Side-chain swaps in a nanobody against a DUF86 protein

The target is a bacterial DUF86 domain-containing protein.

Target sequence: MQNSDRVSKGIADILDAQAEMRNILSVGKEAFLSDRKNSLAVKYLLIEAVEAIADVCQHLLAKTKGVACSGYVDCIVKAGANGIIRPELANKLRKLADLRNSLIHRYWIINDEELFAQCGNNMGDFSDFVRQIGKV

Starting nanobody, numbered sequentially along the chain: QVQLQESGGGLVQAGGSLRLSCAASGSGGRILFTDWDRQAPGKQRELVATITTNGGAFYADSVKGRFTISRDNAKNTVYLQMNSLKPEDTAVYYCNALIRIRPGDKGLYWGQGTQVTVSS

The predicted pose of the binder on its target:
Amino acid sequence: MQNSDRVSKGIADILDAQAEMRNILSVGKEAFLSDRKNSLAVKYLLIEAVEAIADVCQHLLAKTKGVACSGYVDCIVKAGANGIIRPELANKLRKLADLRNSLIHRYWIINDEELFAQCGNNMGDFSDFVRQIGKV
Amino acid sequence: QVQLQESGGGLVQAGGSLRLSCAASGSGGRILFTDWDRQAPGKQRELVATITTNGGAFYADSVKGRFTISRDNAKNTVYLQMNSLKPEDTAVYYCNALIRIRPGDKGLYWGQGTQVTVSS
Repeated sequence: MQNSDRVSKGIADILDAQAEMRNILSVGKEAFLSDRKNSLAVKYLLIEAVEAIADVCQHLLAKTKGVACSGYVDCIVKAGANGIIRPELANKLRKLADLRNSLIHRYWIINDEELFAQCGNNMGDFSDFVRQIGKV
Repeated sequence: QVQLQESGGGLVQAGGSLRLSCAASGSGGRILFTDWDRQAPGKQRELVATITTNGGAFYADSVKGRFTISRDNAKNTVYLQMNSLKPEDTAVYYCNALIRIRPGDKGLYWGQGTQVTVSS
């Protein structure tokens, strides 16, 4: 039995989550805020995307650099530090991983307007991640 | 084999307009979204606009009200209409698309880019 393409599965998960998030966010801010199902769906999709990104980072660090990481933030930070992705993207994705941790542990309640803004500002970062790891 | 080709770039005076095209060829698949990105010299690549399958659109703040993304499904082409152009819009513009070739088989595709230069 082999683990023939953990990266391909991770990429598929990232792209699936991204496509659904884009559909939800592209209705516009007012429409997004008018239905609580939108914010719940986007929170779930963000968590899925960050986890898939971190899983890809962990795999690539181990396979190509011999570097271990633990936890979503650590794996993303180390992916930037070890050249898996550019430092600028790593910093943006680290902030998304911090948001994911906040959503899971409920350290504070992000309001739906802030969620819309954060996800909108990072809308292109998932595609950028997939593009950058394709060069490794 | 999916190929994306940008066209419509060029030199234009500030205040002018250009229309970029992103044509998809060789595809039997369904386009899930299409992005226009841009990258100016010495700057990071940034998302300019996106359009989804249902025609929803999202724009970067720097281009809202000036740029419009649209799609012609019959021609399998996505357009970026750029009005009221400013020198800071000078960049190479790239289209990217997420395309599902068949169930369970999707990929991100990108073009080679087209230069837009806005002079005073």

All structures here are computed, and every verdict on binding comes from a prediction rather than a measurement.

The first mutant is Phe58→Leu/Leu108→Lys. In the starting binder, Phe58 of CDR2 lies against target Phe116, Gly120 and Met123, while Leu108 of CDR3 rests on target Ser127 and Val130. The mutant is predicted to bind far worse, and no reliable complex emerges. Losing an aromatic ring and putting a charge beside a valine could each spoil nonpolar packing, but their effects cannot be separated.

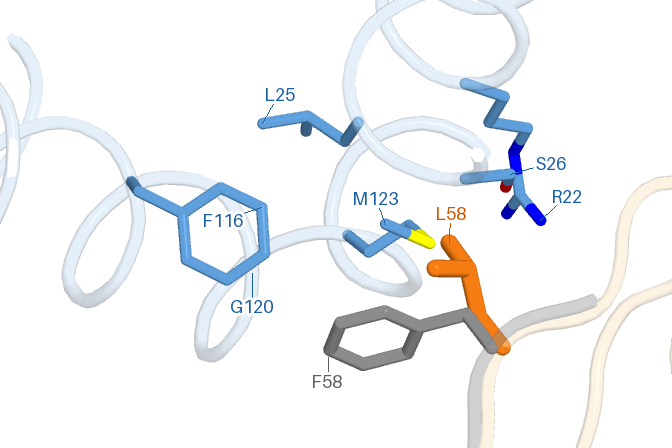
Phe58→Leu overlaid on the earlier pose near target Phe116, Gly120 and Met123, with the old side chain gray, the new one orange and target residues blue. Here and below, any dashes link polar atoms that lie close in one sampled model; the discussion ignores those that don't recur across predictions.

Gly56→Tyr/Leu108→Thr changes a CDR2 glycine that grazes target Ser26, together with the same leucine. The calculation strongly disfavors the pair and leaves its placement uncertain. Threonine, shorter and more polar than leucine, may cover target Val130 poorly, though the tyrosine could also contribute.

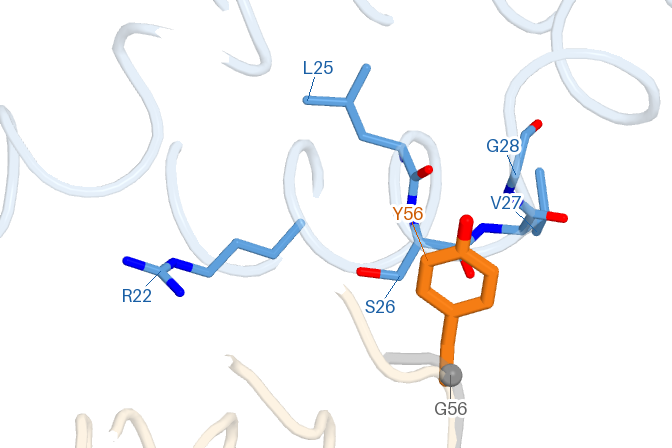
Gly56→Tyr overlaid on the earlier pose, near target Leu25, Ser26 and Val27.

Thr52→Ile alters a CDR2 residue that sits against target Arg22 and Asn23. This swap alone is predicted to diminish binding greatly, with no dependable pose. Both side chains branch at the beta carbon, but isoleucine is longer and lacks the hydroxyl, so crowding is a plausible cause.

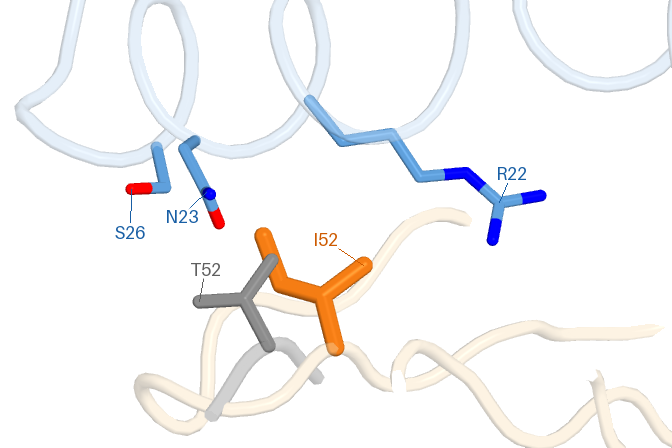
Thr52→Ile beside target Arg22, Asn23 and Ser26.

Thr52→Ile/Gly56→Leu repeats that swap beside target Arg22 and Asn23 and adds a side chain at the glycine near target Ser26. It is expected to be a much weaker binder than the start. The complex cannot be modelled with confidence, and the isoleucine is probably enough to explain this.

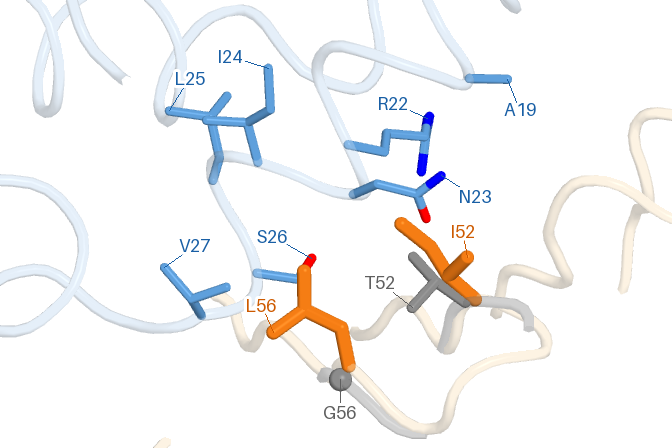
Thr52→Ile/Gly56→Leu overlaid on the earlier pose, near target Arg22, Asn23 and Ser26.

In Phe33→Trp/Ala57→Thr, the original CDR1 phenylalanine covers target Gln18, Ala19 and Arg22, and the CDR2 alanine just reaches target Ser26. The mutant is predicted to bind worse. Both new residues keep those neighbors, and binder Thr52 gains a hydrogen bond to target Asn23, which binder Asn54 now also touches. However, framework residues Gln44, Arg45 and Leu47 lose their packing on target Glu88, Arg131 and Met123, respectively. The binder may be tipping toward CDR2 at the framework's expense.

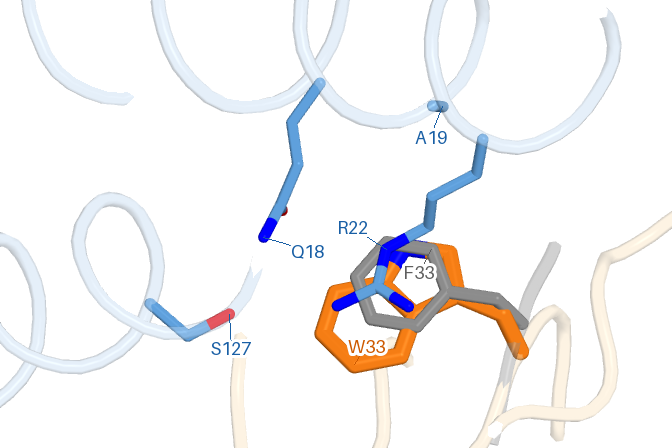
Phe33→Trp with target Gln18, Ala19, Arg22 and Ser127.

Thr52→Ser/Phe58→Tyr removes a methyl group next to target Arg22 and Asn23 and adds a hydroxyl to the ring facing target Phe116, Gly120 and Met123. The pair is predicted to diminish binding sharply and yields no trustworthy structure. Serine may leave a gap, or the tyrosine hydroxyl may be buried without a partner.

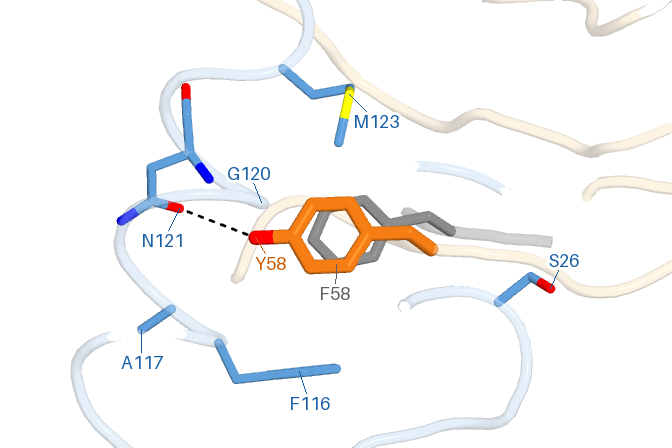
Phe58→Tyr near target Phe116, Gly120 and Met123.

Phe58→Trp/Pro103→Gly enlarges the ring on that same target patch and replaces a CDR3 proline that has no lasting contact. This mutant is predicted to bind better and becomes the running best. Trp58 lies on target Met123, while Gly103 finds no regular partner. A broad indole may suit the flexible methionine, or glycine may relax the loop, but the contacts alone do not explain the gain.

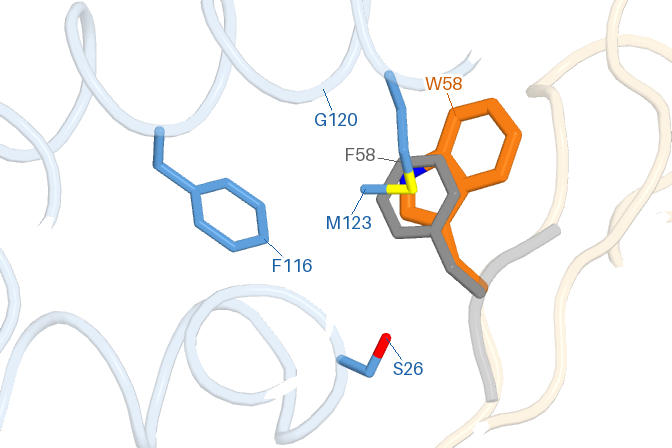
Phe58→Trp near target Phe116, Gly120 and Met123.

On this background, Leu32→Tyr/Leu98→His replaces a CDR1 leucine that brushes target Ala19 and a CDR3 leucine that meets target Leu15. The calculation disfavors it. Tyr32 remains marginal, His98 keeps the Leu15 contact and hydrogen-bonds to target Asp16, and binder Lys106 reaches target Ala12. The new bond may not repay the cost of taking a polar ring out of water, although Tyr32 could share the blame.

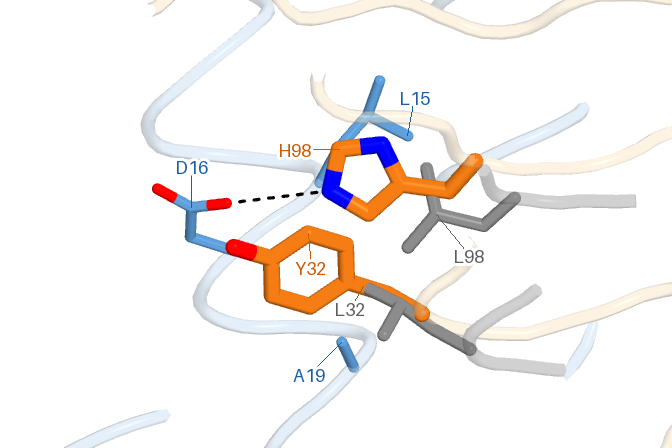
Leu32→Tyr/Leu98→His with target Leu15, Asp16 and Ala19.

Asp35→Ile/Leu98→Ile exchanges the CDR1 aspartate that forms a salt bridge with target Arg22, along with the leucine on target Leu15. A far weaker binder is expected, and no convincing pose is found. The likeliest reason is that the arginine loses its countercharge, though the altered branching at position 98 may matter too.

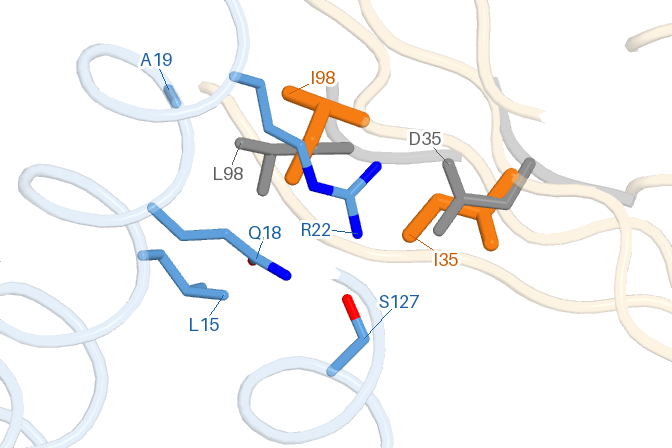
Asp35→Ile/Leu98→Ile overlaid on the earlier pose, near target Leu15 and Arg22.

Gly56→Phe/Leu98→Ala adds a ring where the binder skims target Ser26 and shortens the side chain on target Leu15. It is predicted to bind worse than the running best. Phe56 settles against target Ser26 and Val27, and binder Lys106 touches target Ala12, but Ala98 scarcely reaches Leu15. The added packing may fail to make up for the hydrophobic contact given away.

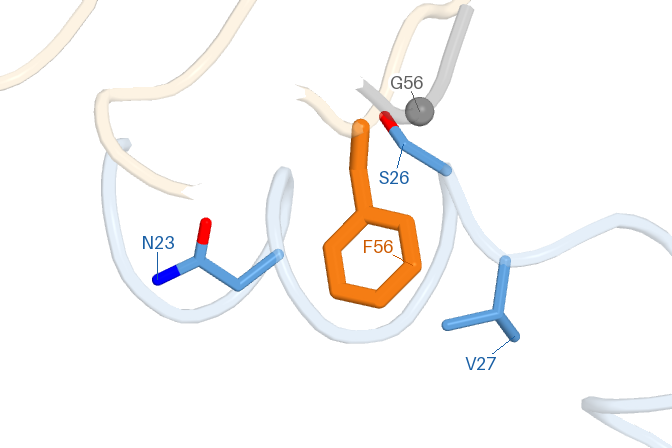
Gly56→Phe beside target Asn23, Ser26 and Val27.

Phe33→Trp/Gly107→Gln changes the ring over target Gln18, Ala19 and Arg22 and a CDR3 glycine with no persistent contact. Together the swaps are predicted to diminish binding. Trp33 extends to target Ser127, but binder Arg45 and Leu47 lose their packing on target Arg131 and Gly124. Both mutants containing Trp33 thus shed framework contacts, which suggests that the larger ring props the surfaces apart.

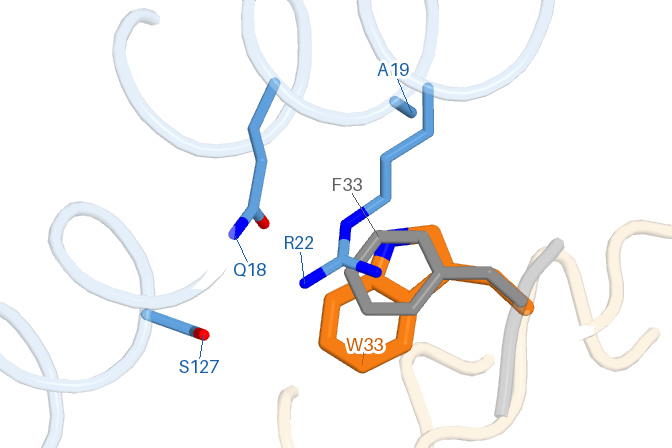
Phe33→Trp among target Gln18, Ala19, Arg22 and Ser127.

Thr52→Val/Thr53→Ala alters adjacent CDR2 threonines, the first resting on target Arg22 and the second without a stable partner. The calculation favors this mutant, and both swaps pass into the running best. Val52 touches target Arg22 and Ser26, while Ala53 remains uninvolved. Valine is nonpolar and close to threonine in size, so it may fit where the longer isoleucine does not, although the credit could also belong to Ala53.

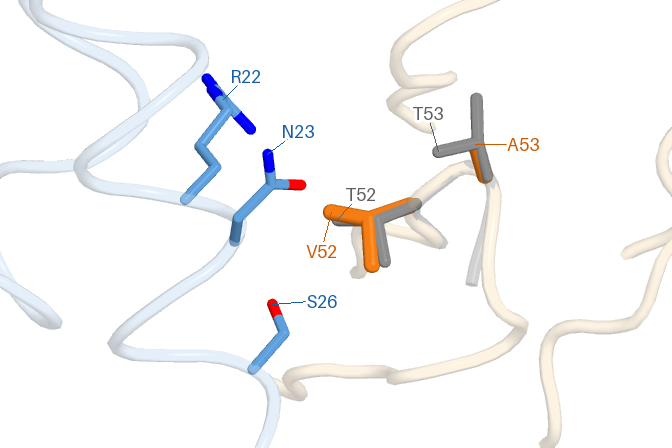
Thr52→Val/Thr53→Ala beside target Arg22, Asn23 and Ser26.

Leu98→Val trims the side chain that meets target Leu15. Predicted binding is about the same, and the running best keeps its leucine. Val98 still reaches Leu15, and binder Leu32 now rests on target Ala19. A somewhat smaller aliphatic group appears sufficient here.

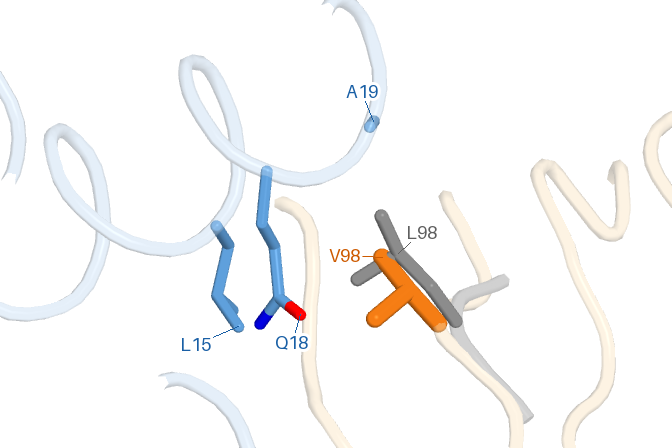
Leu98→Val with target Leu15, Gln18 and Ala19.

Ala57→Ile/Leu108→Phe enlarges both the alanine at the edge of target Ser26 and the leucine that now lies among target Leu15, Ser127 and Val130. The mutant is predicted to bind much worse and has no well-defined pose. A rigid ring may not fit the leucine's niche, or isoleucine may disturb the CDR2 backbone.

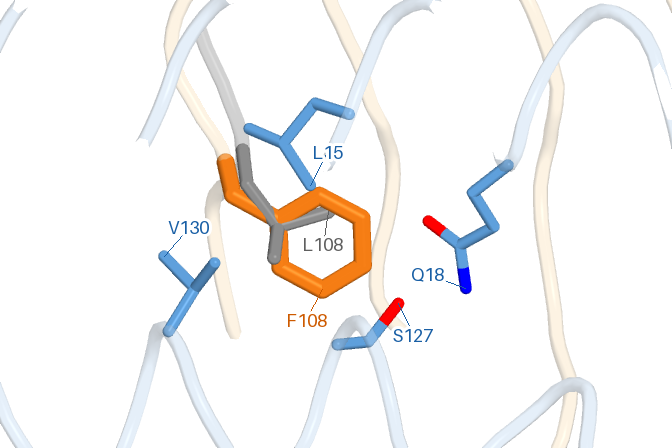
Leu108→Phe near target Leu15, Ser127 and Val130.

Gly107→Gln now comes alone, at the CDR3 glycine that has no regular target partner. It is predicted to boost binding and joins the running best. Gln107 makes no lasting contact either, so the interface offers no direct explanation, though replacing glycine may stiffen the loop. The result also points to Trp33 as the liability in the earlier pairing, albeit on a different background.

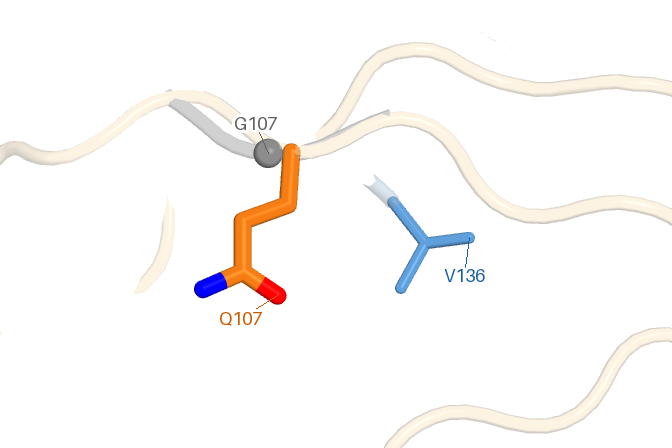
Gly107→Gln with target Val136.

Asp35→Leu/Leu98→Ile returns to the binder's salt bridge with target Arg22 and its contact with target Leu15. The pair is heavily disfavored by the calculation, which gives no credible complex. Because position 98 tolerates the beta-branched valine, the missing carboxylate is the more probable cause, although neither swap is tested alone.

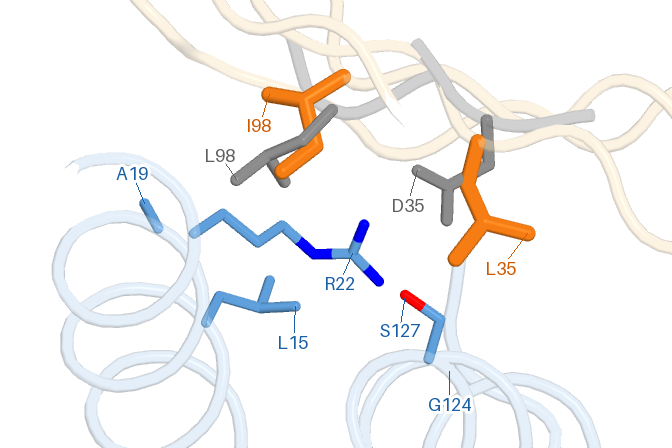
Asp35→Leu/Leu98→Ile overlaid on the earlier pose, near target Leu15 and Arg22.

Thr50→Tyr replaces a CDR2 threonine that hydrogen-bonds to target Arg22. The mutant is expected to be a far weaker binder and cannot be placed reliably. Tyrosine carries its hydroxyl much farther from the backbone, so it probably breaks the bond and crowds the arginine.

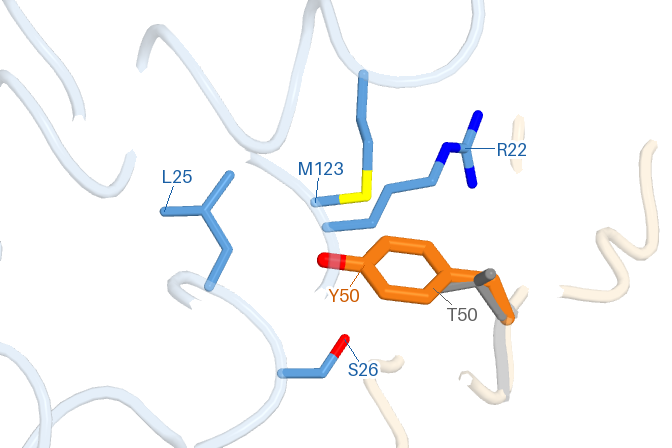
Thr50→Tyr overlaid on the earlier pose, near target Arg22, Leu25, Ser26 and Met123.

Ala57→Thr changes a residue whose backbone, in the running best, hydrogen-bonds to the backbone of target Ser26. Predicted binding is essentially unchanged, and the swap is not kept. Thr57 only brushes Ser26, which suggests that the bond contributes little or that its loss is offset.

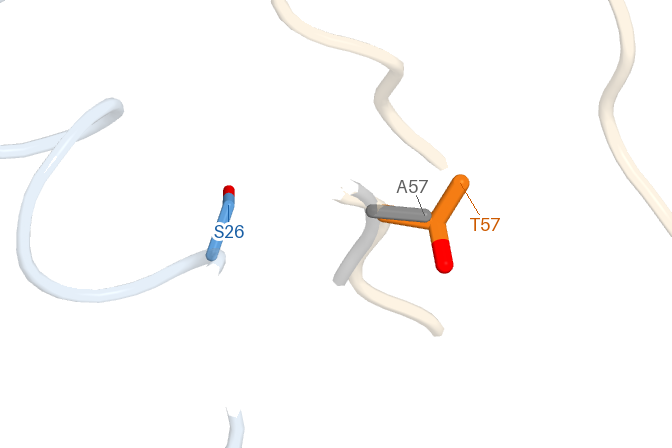
Ala57→Thr beside target Ser26.

The best design overall carries Thr52→Val/Thr53→Ala/Phe58→Trp/Pro103→Gly/Gly107→Gln. It is predicted to bind far better than the start, and its interface is modelled with confidence.

Final sequence: QVQLQESGGGLVQAGGSLRLSCAASGSGGRILFTDWDRQAPGKQRELVATIVANGGAWYADSVKGRFTISRDNAKNTVYLQMNSLKPEDTAVYYCNALIRIRGGDKQLYWGQGTQVTVSS

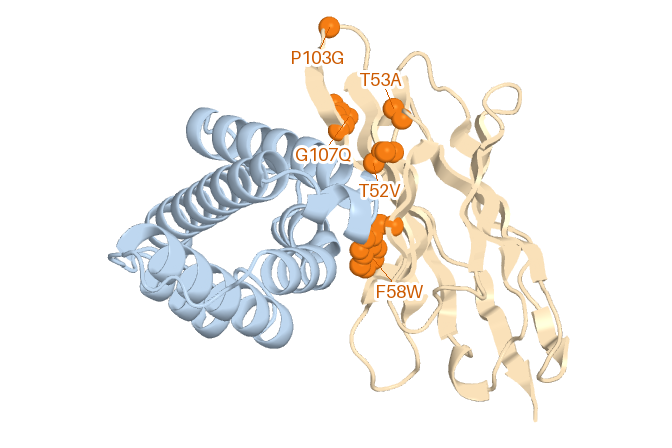
The final complex, with the target pale blue, the binder pale orange and the side chains that differ from the start as orange spheres.

The predictions favor a binder that fits closely around the target's helical residue Arg22. Binder Asp35 supplies the countercharge, Thr50 a short hydrogen-bonding side chain, Phe33 a modest aromatic ring and Val52 a compact nonpolar contact. Nearby, they favor tryptophan at binder position 58 against target Gly120 and Met123, leucine or valine at 98 against target Leu15, and leucine at 108 among target Leu15, Ser127 and Val130. Val52 and Trp58 are supported only in company with Ala53 and Gly103, whereas Gln107 is favored in its own right despite having no steady contact.

The favored design also keeps the salt bridge from binder Lys106 to target Asp16 and holds its framework close, with Gln44 on target Glu88 and Lys92, Leu47 on target Met123 and Gly124, and Trp110 on target Arg131. The clearest things to avoid in the binder are tyrosine at 50 and isoleucine at 52, both of which add bulk beside target Arg22. Paired swaps also argue, less directly, against a nonpolar residue at 35, tryptophan at 33, leucine or tyrosine at 58, histidine or alanine at 98, and a charged, polar or aromatic replacement at 108.